# Side-chain changes in a nanobody against a RelE-family toxin

The target, a RelE-family toxin from a Lactobacillaceae toxin-antitoxin system, poses a problem of mixed chemistry. At the site, charged and nonpolar side chains sit together on a helix, next to loops and strands. A binder must cover this surface while compensating the polar groups that it cuts off from water.

Target sequence: MEVNFYQAGCKNFFKKHVQQTDLIKSRITAAIDQERLTGMSKVKLASRHRVNGCPVYEFRLNLGKIGSARLAFTVANEQATVYFISSKLQKSSFSHDVERIIEKIC

Starting nanobody (VHH) sequence: QLQLVESGGGLVQAGGSMRLSCAASGSISGSVMGWHRQAPGKQRELVAAILSGITYYDDSVKGRFTISRDNTKNTVYLQMNSLKVEDTAVYYCARTVFSSSGRQQYWGQGTQVTVSS

Folding the sequences together gives this model.
Amino acid sequence: MEVNFYQAGCKNFFKKHVQQTDLIKSRITAAIDQERLTGMSKVKLASRHRVNGCPVYEFRLNLGKIGSARLAFTVANEQATVYFISSKLQKSSFSHDVERIIEKIC
Amino acid sequence: QLQLVESGGGLVQAGGSMRLSCAASGSISGSVMGWHRQAPGKQRELVAAILSGITYYDDSVKGRFTISRDNTKNTVYLQMNSLKVEDTAVYYCARTVFSSSGRQQYWGQGTQVTVSS
């Protein structure tokens, strides 16, 4: 599936991992496809708000040596858009940051 | 409207094998296709799923069941080996789609699988 990265929500994370950008994007793509297989049953909503009508999902991803990250994304028309990535794993902090990002899109 | 039709169910002895088929009336490319089952008095549960060459299996069927897809025939298969009485259920084919309406699932009518001891 094609995965797009919203620059305003993702740029700070990728700036910290310039040499691993392609690896991280590949792992994110594979993880989203794996969650689609089970119907997103193991993922949570990142916000009560939607982006262009789409629910915003979130999950944690283990990136091995890079550490863990949490991401917020939508899926529609066989495409996904990642709106926010952070190494902050606490849900309340993550959800607050996601809502600031998606508020600007509405 | 895409329609899903299951076939291949029936009665089989424990330890036996059976192959289910799910024919779609249109393209299934790019969709998550899956088999779910519902035993009497239980909730419908995901058994296996396939998307672009990656697969998922429930732990209760891993190693015994194999999901596969033929895109030229718009057909999904479930090969069931080493069948157990616990595998007795109605088996449903499902197409899962993600859109601006969120997650939507489209179901076949189901086919009965009965495993006798």

All structures and effects on binding are computed predictions, not measurements. Numbering runs sequentially along each chain rather than by an antibody scheme, and residues belong to the binder unless assigned to the target. Each step modifies the working design, the best so far, and its changes carry forward only if they improve on it.

## Step 1: Thr29, Ile32, Gly51, Ala54

The change to threonine, isoleucine, glycine and alanine in place of Ser29, Val32, Leu51 and Ile54 is predicted to be neutral for binding. In CDR1, Thr29 makes no lasting contact, and Ile32 keeps valine's packing against target Arg36 and Leu37. The shortened CDR2 residues 51 and 54 give up most of their contact with the helix. The contacts do not explain why this is tolerated.

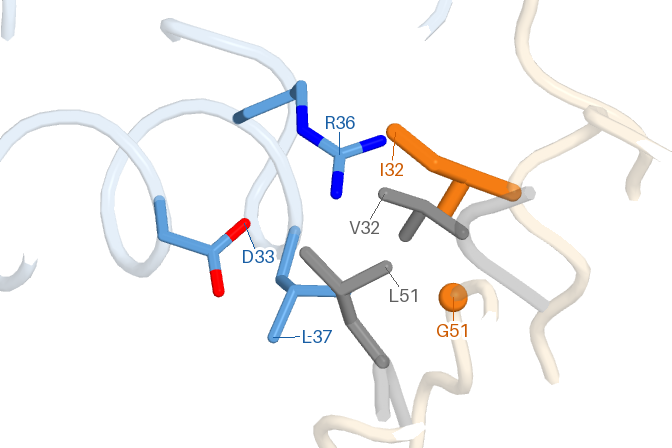
Ile32 and Gly51 (orange) replace valine and leucine (gray) near target Asp33, Arg36 and Leu37 (blue). In every panel, a dashed line is a polar contact in that particular model; some don't hold up in repeat predictions, and the text doesn't count them.

## Step 2: Leu96

The mutant with leucine in place of Thr96 is classified by the prediction as affinity-enhancing and becomes the working design. Threonine at this CDR3 position makes no lasting contact, whereas leucine grazes target Arg36 and Gly39. Phe98 leaves target Arg36, but it and Ser99 gain backbone hydrogen bonds to target Glu78 and Asn77, respectively. The leucine may therefore act by positioning the loop.

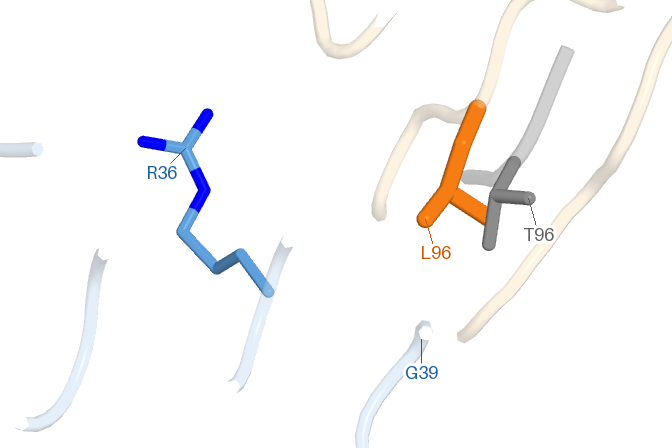
Leucine in place of Thr96, with target Arg36 and Gly39.

## Step 3: Ile29, Ala54, Ile96, Tyr98

With isoleucine in place of both Ser29 and Leu96, alanine in place of Ile54 and tyrosine in place of Phe98, the modelled complex is likely much looser. Tyr98 adds a hydrogen bond to the backbone of target Arg36, but CDR3 loses several to target Asn77 and Glu78, and Ala54 loses packing on the helix. No single change can be blamed.

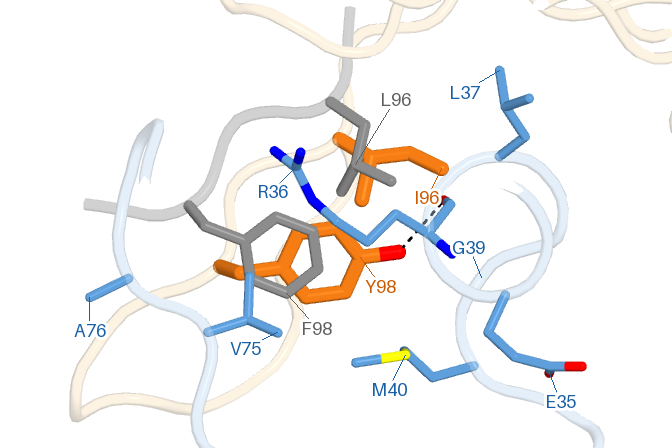
Tyrosine and isoleucine in place of Phe98 and Leu96, with target Arg36, Gly39, Met40 and Val75.

## Step 4: Thr32, Ala54, Val96, Arg105

For predicted binding, threonine, alanine, valine and arginine in place of Val32, Ile54, Leu96 and Gln105 are strongly detrimental. The variant cannot be placed reliably on the target, so its contacts are unknown. Three changes reduce nonpolar surface facing the helix, a plausible cause.

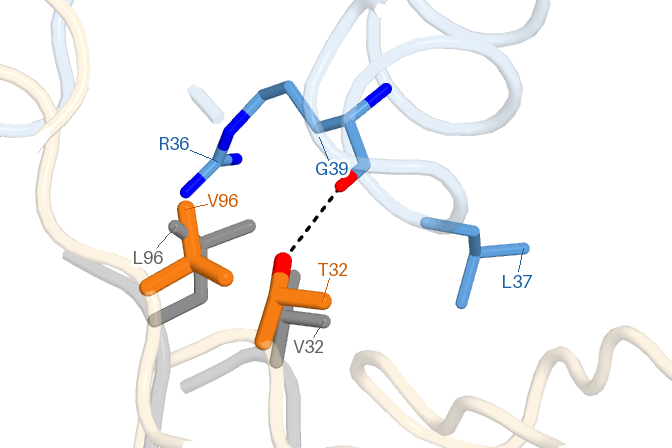
Threonine and valine in place of Val32 and Leu96, with target Arg36, Leu37 and Gly39.

## Step 5: Thr29, Leu54, Thr96

Against the working design, the variant with threonine in place of both Ser29 and Leu96 and leucine in place of Ile54 loses on predicted affinity. Position 54 still meets target Asp33 but no longer packs against Leu37. The backbone hydrogen bonds gained in step 2 disappear, which points to the return of Thr96 as the likely cause.

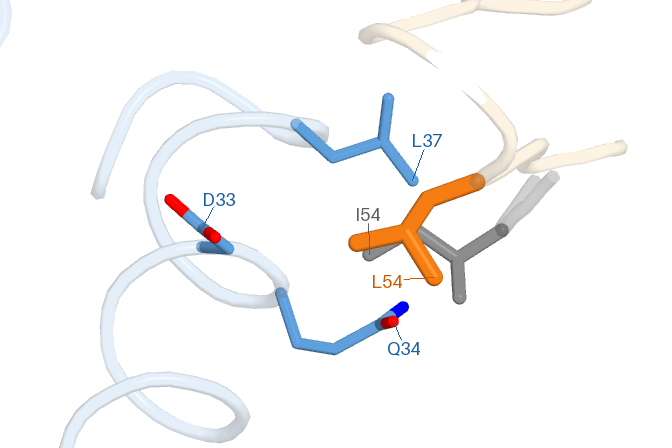
Leucine in place of Ile54, with target Asp33, Gln34 and Leu37.

## Step 6: Asp51

Once aspartate stands in place of Leu51, the binder is expected to grip the target far more loosely. Leucine lies across target Asp33, Arg36 and Leu37, and aspartate trades this for a salt bridge to that arginine. The binder shifts, and the hydrogen bonds from step 2 are lost. Since glycine is tolerated here in step 1, the charge may matter more than the lost packing: a carboxylate is costly to dehydrate and could be repelled by target Asp33.

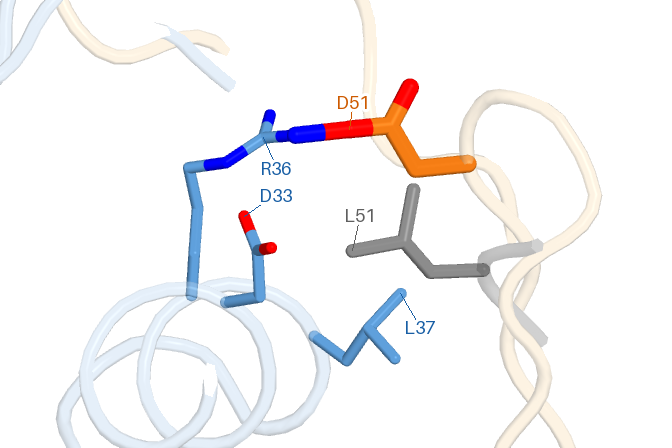
Aspartate in place of Leu51, with target Asp33, Arg36 and Leu37.

## Step 7: Gly51, Phe103, Ile105

The change to glycine, phenylalanine and isoleucine in place of Leu51, Arg103 and Gln105 badly hurts predicted binding. In CDR3, Phe103 still rests on target Gly39 but cannot supply arginine's hydrogen bond to it. Gly51 sheds helix packing, and the step 2 hydrogen bonds vanish again. These effects cannot be separated.

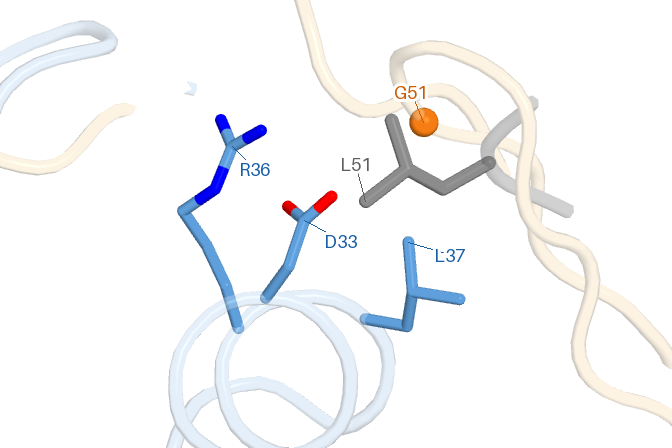
Glycine in place of Leu51, with target Asp33, Arg36 and Leu37.

## Step 8: Gln32, Tyr99, Glu100

The mutant with glutamine, tyrosine and glutamate in place of Val32, Ser99 and Ser100 is computed to be strongly affinity-reducing. Gln32 adds hydrogen bonds to target Arg36 and Leu37, and positions 99 and 100 keep their backbone bonds to target Asn77. Leu51, however, comes away from target Leu37. The contacts explain little, though burying an amide may cost more than its hydrogen bonds return.

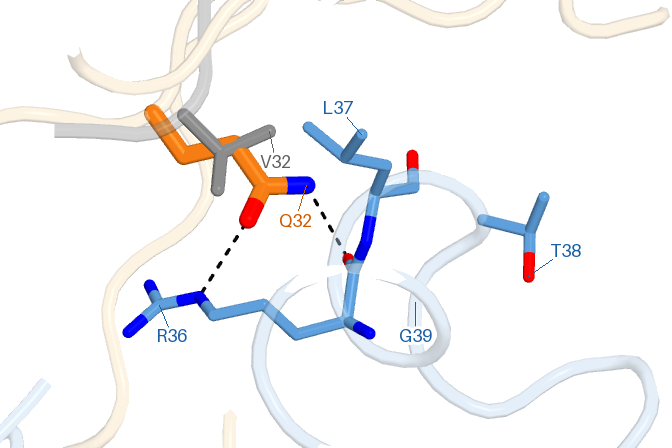
Glutamine in place of Val32, with target Arg36, Leu37, Thr38 and Gly39.

## Step 9: Leu54, Tyr98, Pro103

With leucine, tyrosine and proline in place of Ile54, Phe98 and Arg103, the modelled complex is likely tighter, and all three carry forward. The tyrosine hydroxyl bonds to the backbone of target Arg36 and, unlike in step 3, the bonds to target Glu78 survive. Leu54 packs only against target Asp33, and Pro103 forfeits the hydrogen bond to target Gly39. Tyrosine supported by Leu96 is a plausible source of the gain, but it is not isolated.

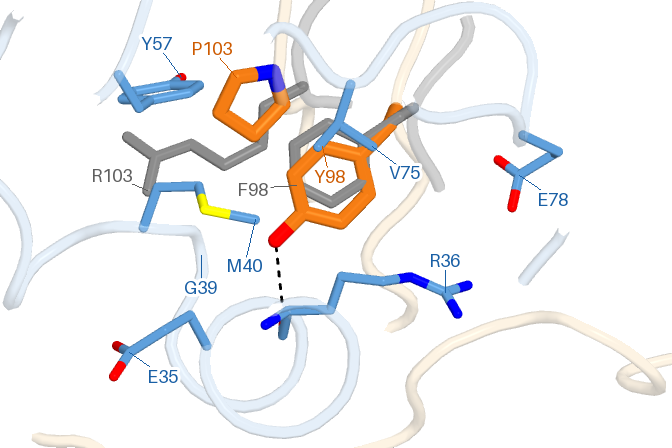
Tyrosine and proline in place of Phe98 and Arg103, with target Arg36, Gly39, Met40, Tyr57 and Val75.

## Step 10: Val54, Phe56, Ala98, Phe101

For predicted binding, valine in place of Leu54, alanine in place of Tyr98 and phenylalanine in place of both Tyr56 and Ser101 are highly detrimental. No reliable binding geometry emerges. Losing the ring that lies against target Arg36, Met40 and Val75 is one suspect, although Tyr56 and Ser101 also contact the target.

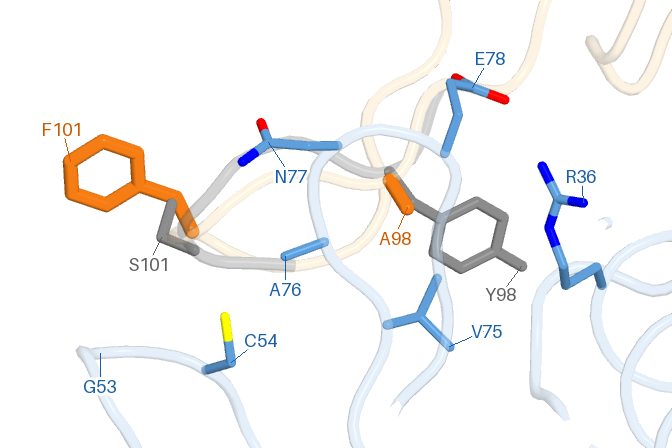
Alanine and phenylalanine in place of Tyr98 and Ser101, with target Arg36, Cys54, Val75 and Asn77.

## Step 11: Gln51, Asn54, Phe98, Arg102

Against the working design, the variant with glutamine, asparagine, phenylalanine and arginine in place of Leu51, Leu54, Tyr98 and Gly102 loses heavily on predicted affinity. Gln51 gains a hydrogen bond to target Arg36, but the packing of both leucines is gone. Position 98 loses its bonds to target Arg36 and Glu78, and Arg102 finds no steady partner. The cost may be shared between CDR2 and CDR3.

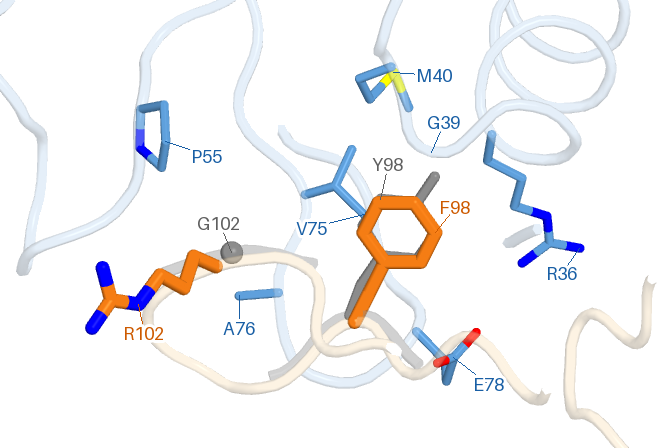
Phenylalanine and arginine in place of Tyr98 and Gly102, with target Arg36, Met40, Pro55 and Val75.

## Step 12: Tyr49, Ala96, Tyr97, Trp98

Once tyrosine is in place of both Ala49 and Val97, alanine in place of Leu96 and tryptophan in place of Tyr98, the expected grip is far looser. The binder's position is too uncertain to assign contacts. Larger rings may crowd target Leu37 and Met40, while alanine may remove the loop support inferred for Leu96.

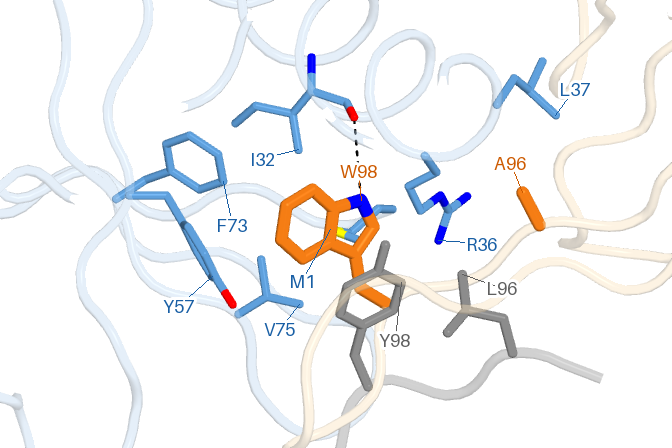
Tryptophan and alanine in place of Tyr98 and Leu96, with target Arg36, Leu37, Tyr57 and Val75.

## Step 13: Ala32

The change to alanine in place of Val32 hurts predicted binding. Valine sits against target Arg36 and Leu37, which alanine, two carbons smaller, scarcely reaches. This isolated change suggests that nonpolar bulk here matters, and that the closer contact Leu96 now makes with target Gly39 cannot replace it.

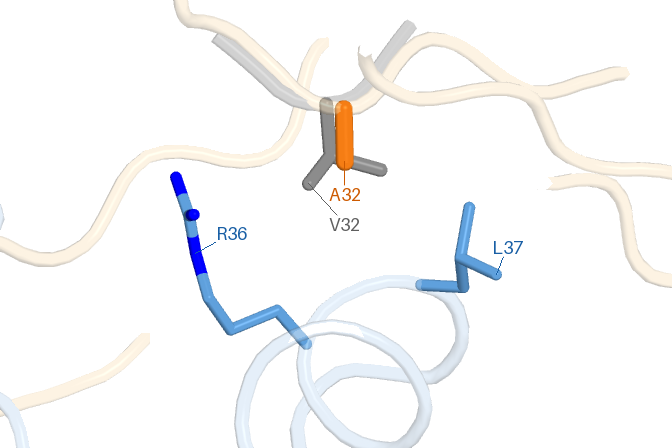
Alanine in place of Val32, with target Arg36 and Leu37.

## Step 14: Thr53, Ala54, Ile97, Phe98

The mutant with threonine, alanine, isoleucine and phenylalanine in place of Gly53, Leu54, Val97 and Tyr98 is predicted to be affinity-reducing. Neither Thr53 nor Ile97 holds a target contact. Ala54 leaves target Asp33, and position 98 loses its hydrogen bonds to target Arg36 and Glu78. As in step 11, this fits a role for the tyrosine hydroxyl without proving it.

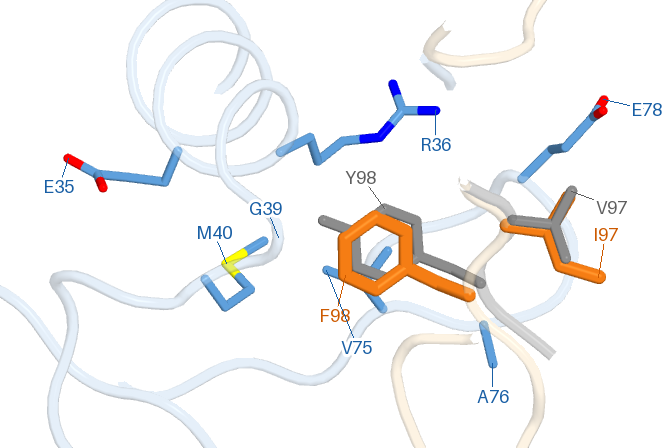
Phenylalanine and isoleucine in place of Tyr98 and Val97, with target Arg36, Met40, Val75 and Glu78.

## Step 15: Gln30

With glutamine in place of Gly30, the modelled complex is likely about as tight as before. This CDR1 position exchanges a backbone hydrogen bond to target Arg36 for glancing contacts with target Arg36 and Glu78, so that bond seems dispensable. Glycine stays.

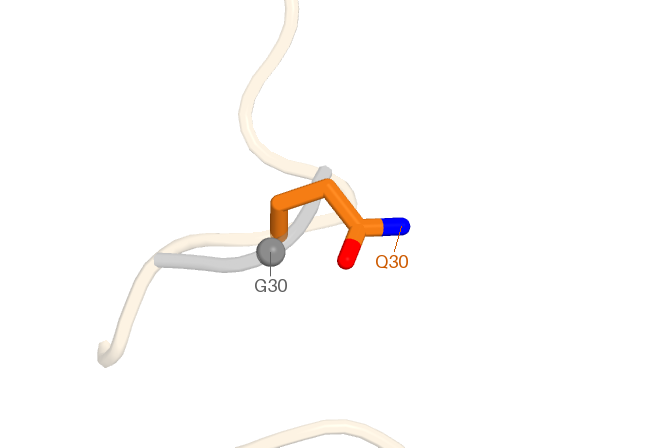
Glutamine in place of Gly30, with no target residue near enough to draw.

## Step 16: His100

For predicted binding, histidine in place of Ser100 is neutral. A backbone hydrogen bond to target Asn77 gives way to one with target Cys54 and to packing against target Ala76. The trade appears even, and serine stays.

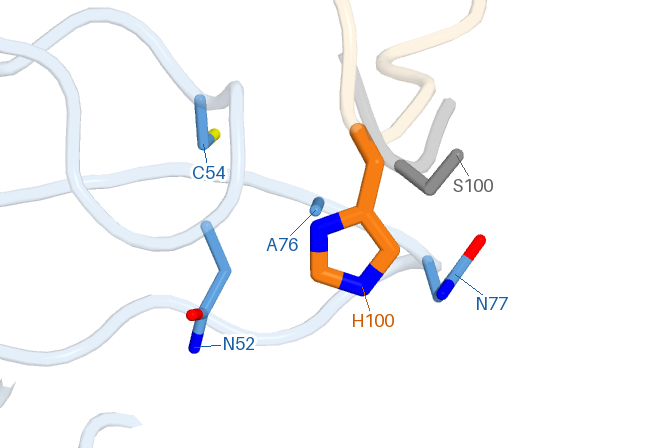
Histidine in place of Ser100, with target Asn52, Cys54, Ala76 and Asn77.

## Step 17: Ile29, Ile99, Arg104, Arg105

Against the working design, the variant with isoleucine in place of Ser29 and Ser99 and arginine in place of Gln104 and Gln105 wins on predicted affinity. All four carry forward. Arg105 makes a hydrogen bond to the backbone of target Thr38, which glutamine does not. Thr55 gains a backbone bond to target Gln34, and Pro103 settles onto target Gly39. Ile99 loses serine's backbone bond to target Asn77, while Ile29 and Arg104 have no steady partners. Arg105 offers the most direct explanation, but the gain belongs to the set.

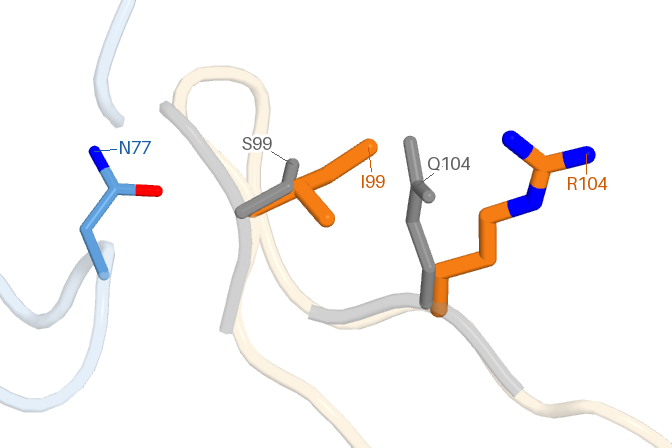
Isoleucine and arginine in place of Ser99 and Gln104, with target Asn77.

## Step 18: Lys96

Once lysine is in place of Leu96, the binder is expected to grip far more loosely. Leucine lightly contacts the target from Arg36 to Gly39, whereas the lysine variant has no dependable placement. A partly buried positive charge near target Arg36 is probably unfavorable.

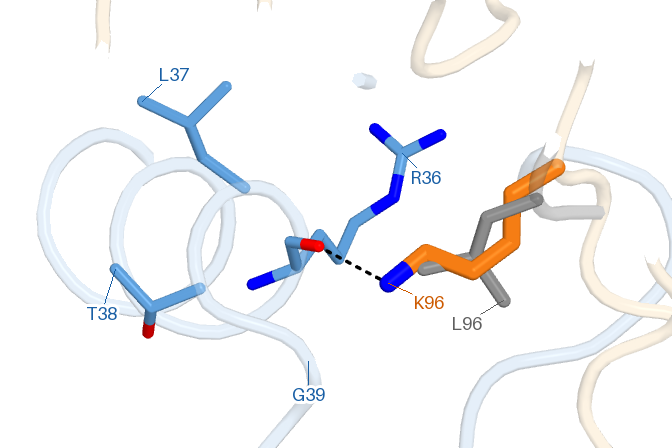
Lysine in place of Leu96, with target Arg36, Leu37, Thr38 and Gly39.

## Step 19: Asp49

The change to aspartate in place of Ala49 severely hurts predicted binding. The alanine methyl in CDR2 rests against target Leu37, and with aspartate no trustworthy complex emerges. That nonpolar neighbor presumably offers a carboxylate nothing in return for its lost water.

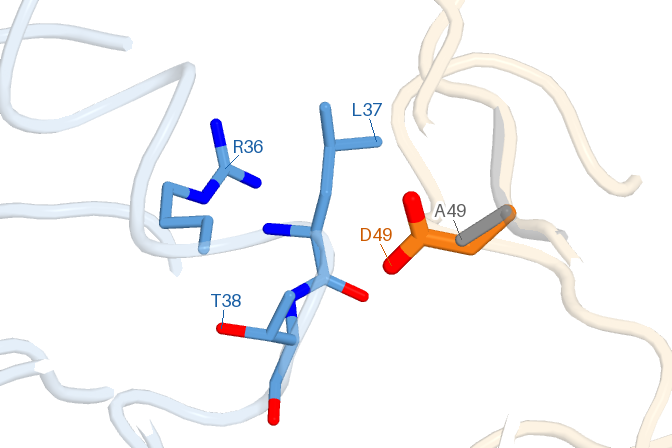
Aspartate in place of Ala49, laid onto the working design's pose, with target Arg36, Leu37 and Thr38.

## The final design

The best design combines steps 2, 9 and 17 and is predicted to bind far better than the starting nanobody, through a confidently modelled interface.

Final sequence: QLQLVESGGGLVQAGGSMRLSCAASGSIIGSVMGWHRQAPGKQRELVAAILSGLTYYDDSVKGRFTISRDNTKNTVYLQMNSLKVEDTAVYYCARLVYISSGPRRYWGQGTQVTVSS

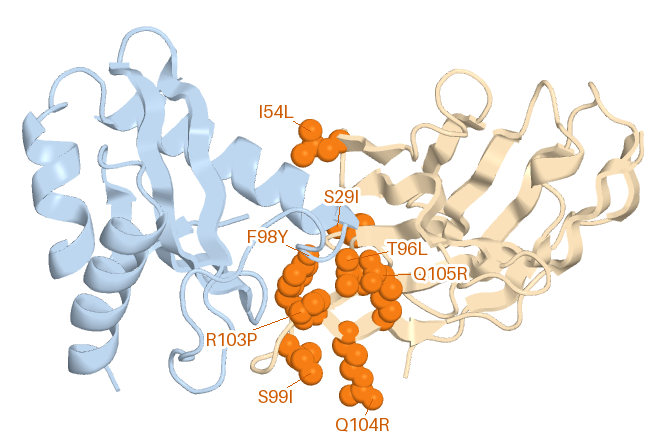
The final complex, with the target pale blue, the binder pale orange and side chains that differ from the start as orange spheres.

## What this target wants from a binder

The predictions favor nonpolar cover for the target helix around Arg36 and Leu37. Val32, Ala49, Leu51 and Tyr56 supply it, flanked by Leu54 on target Asp33 and framework Leu46 on target Thr38. Valine is preferred to alanine at 32, and leucine to threonine or lysine at 96, despite its light contacts.

In CDR3, they favor an aromatic residue at 98 against target Met40 and Val75, with its backbone paired to target Asn77. Tyr98 and Arg105 add hydrogen bonds to the target backbone, and Pro103 covers target Gly39, although each is supported only in combination with other changes.

The predictions disfavor aspartate at 49 or 51 and lysine at 96, and, less certainly, polar residues at 32 and alanine or tryptophan at 98. Over this helix, they favor keeping nonpolar packing rather than trading it for a salt bridge or extra hydrogen bonds.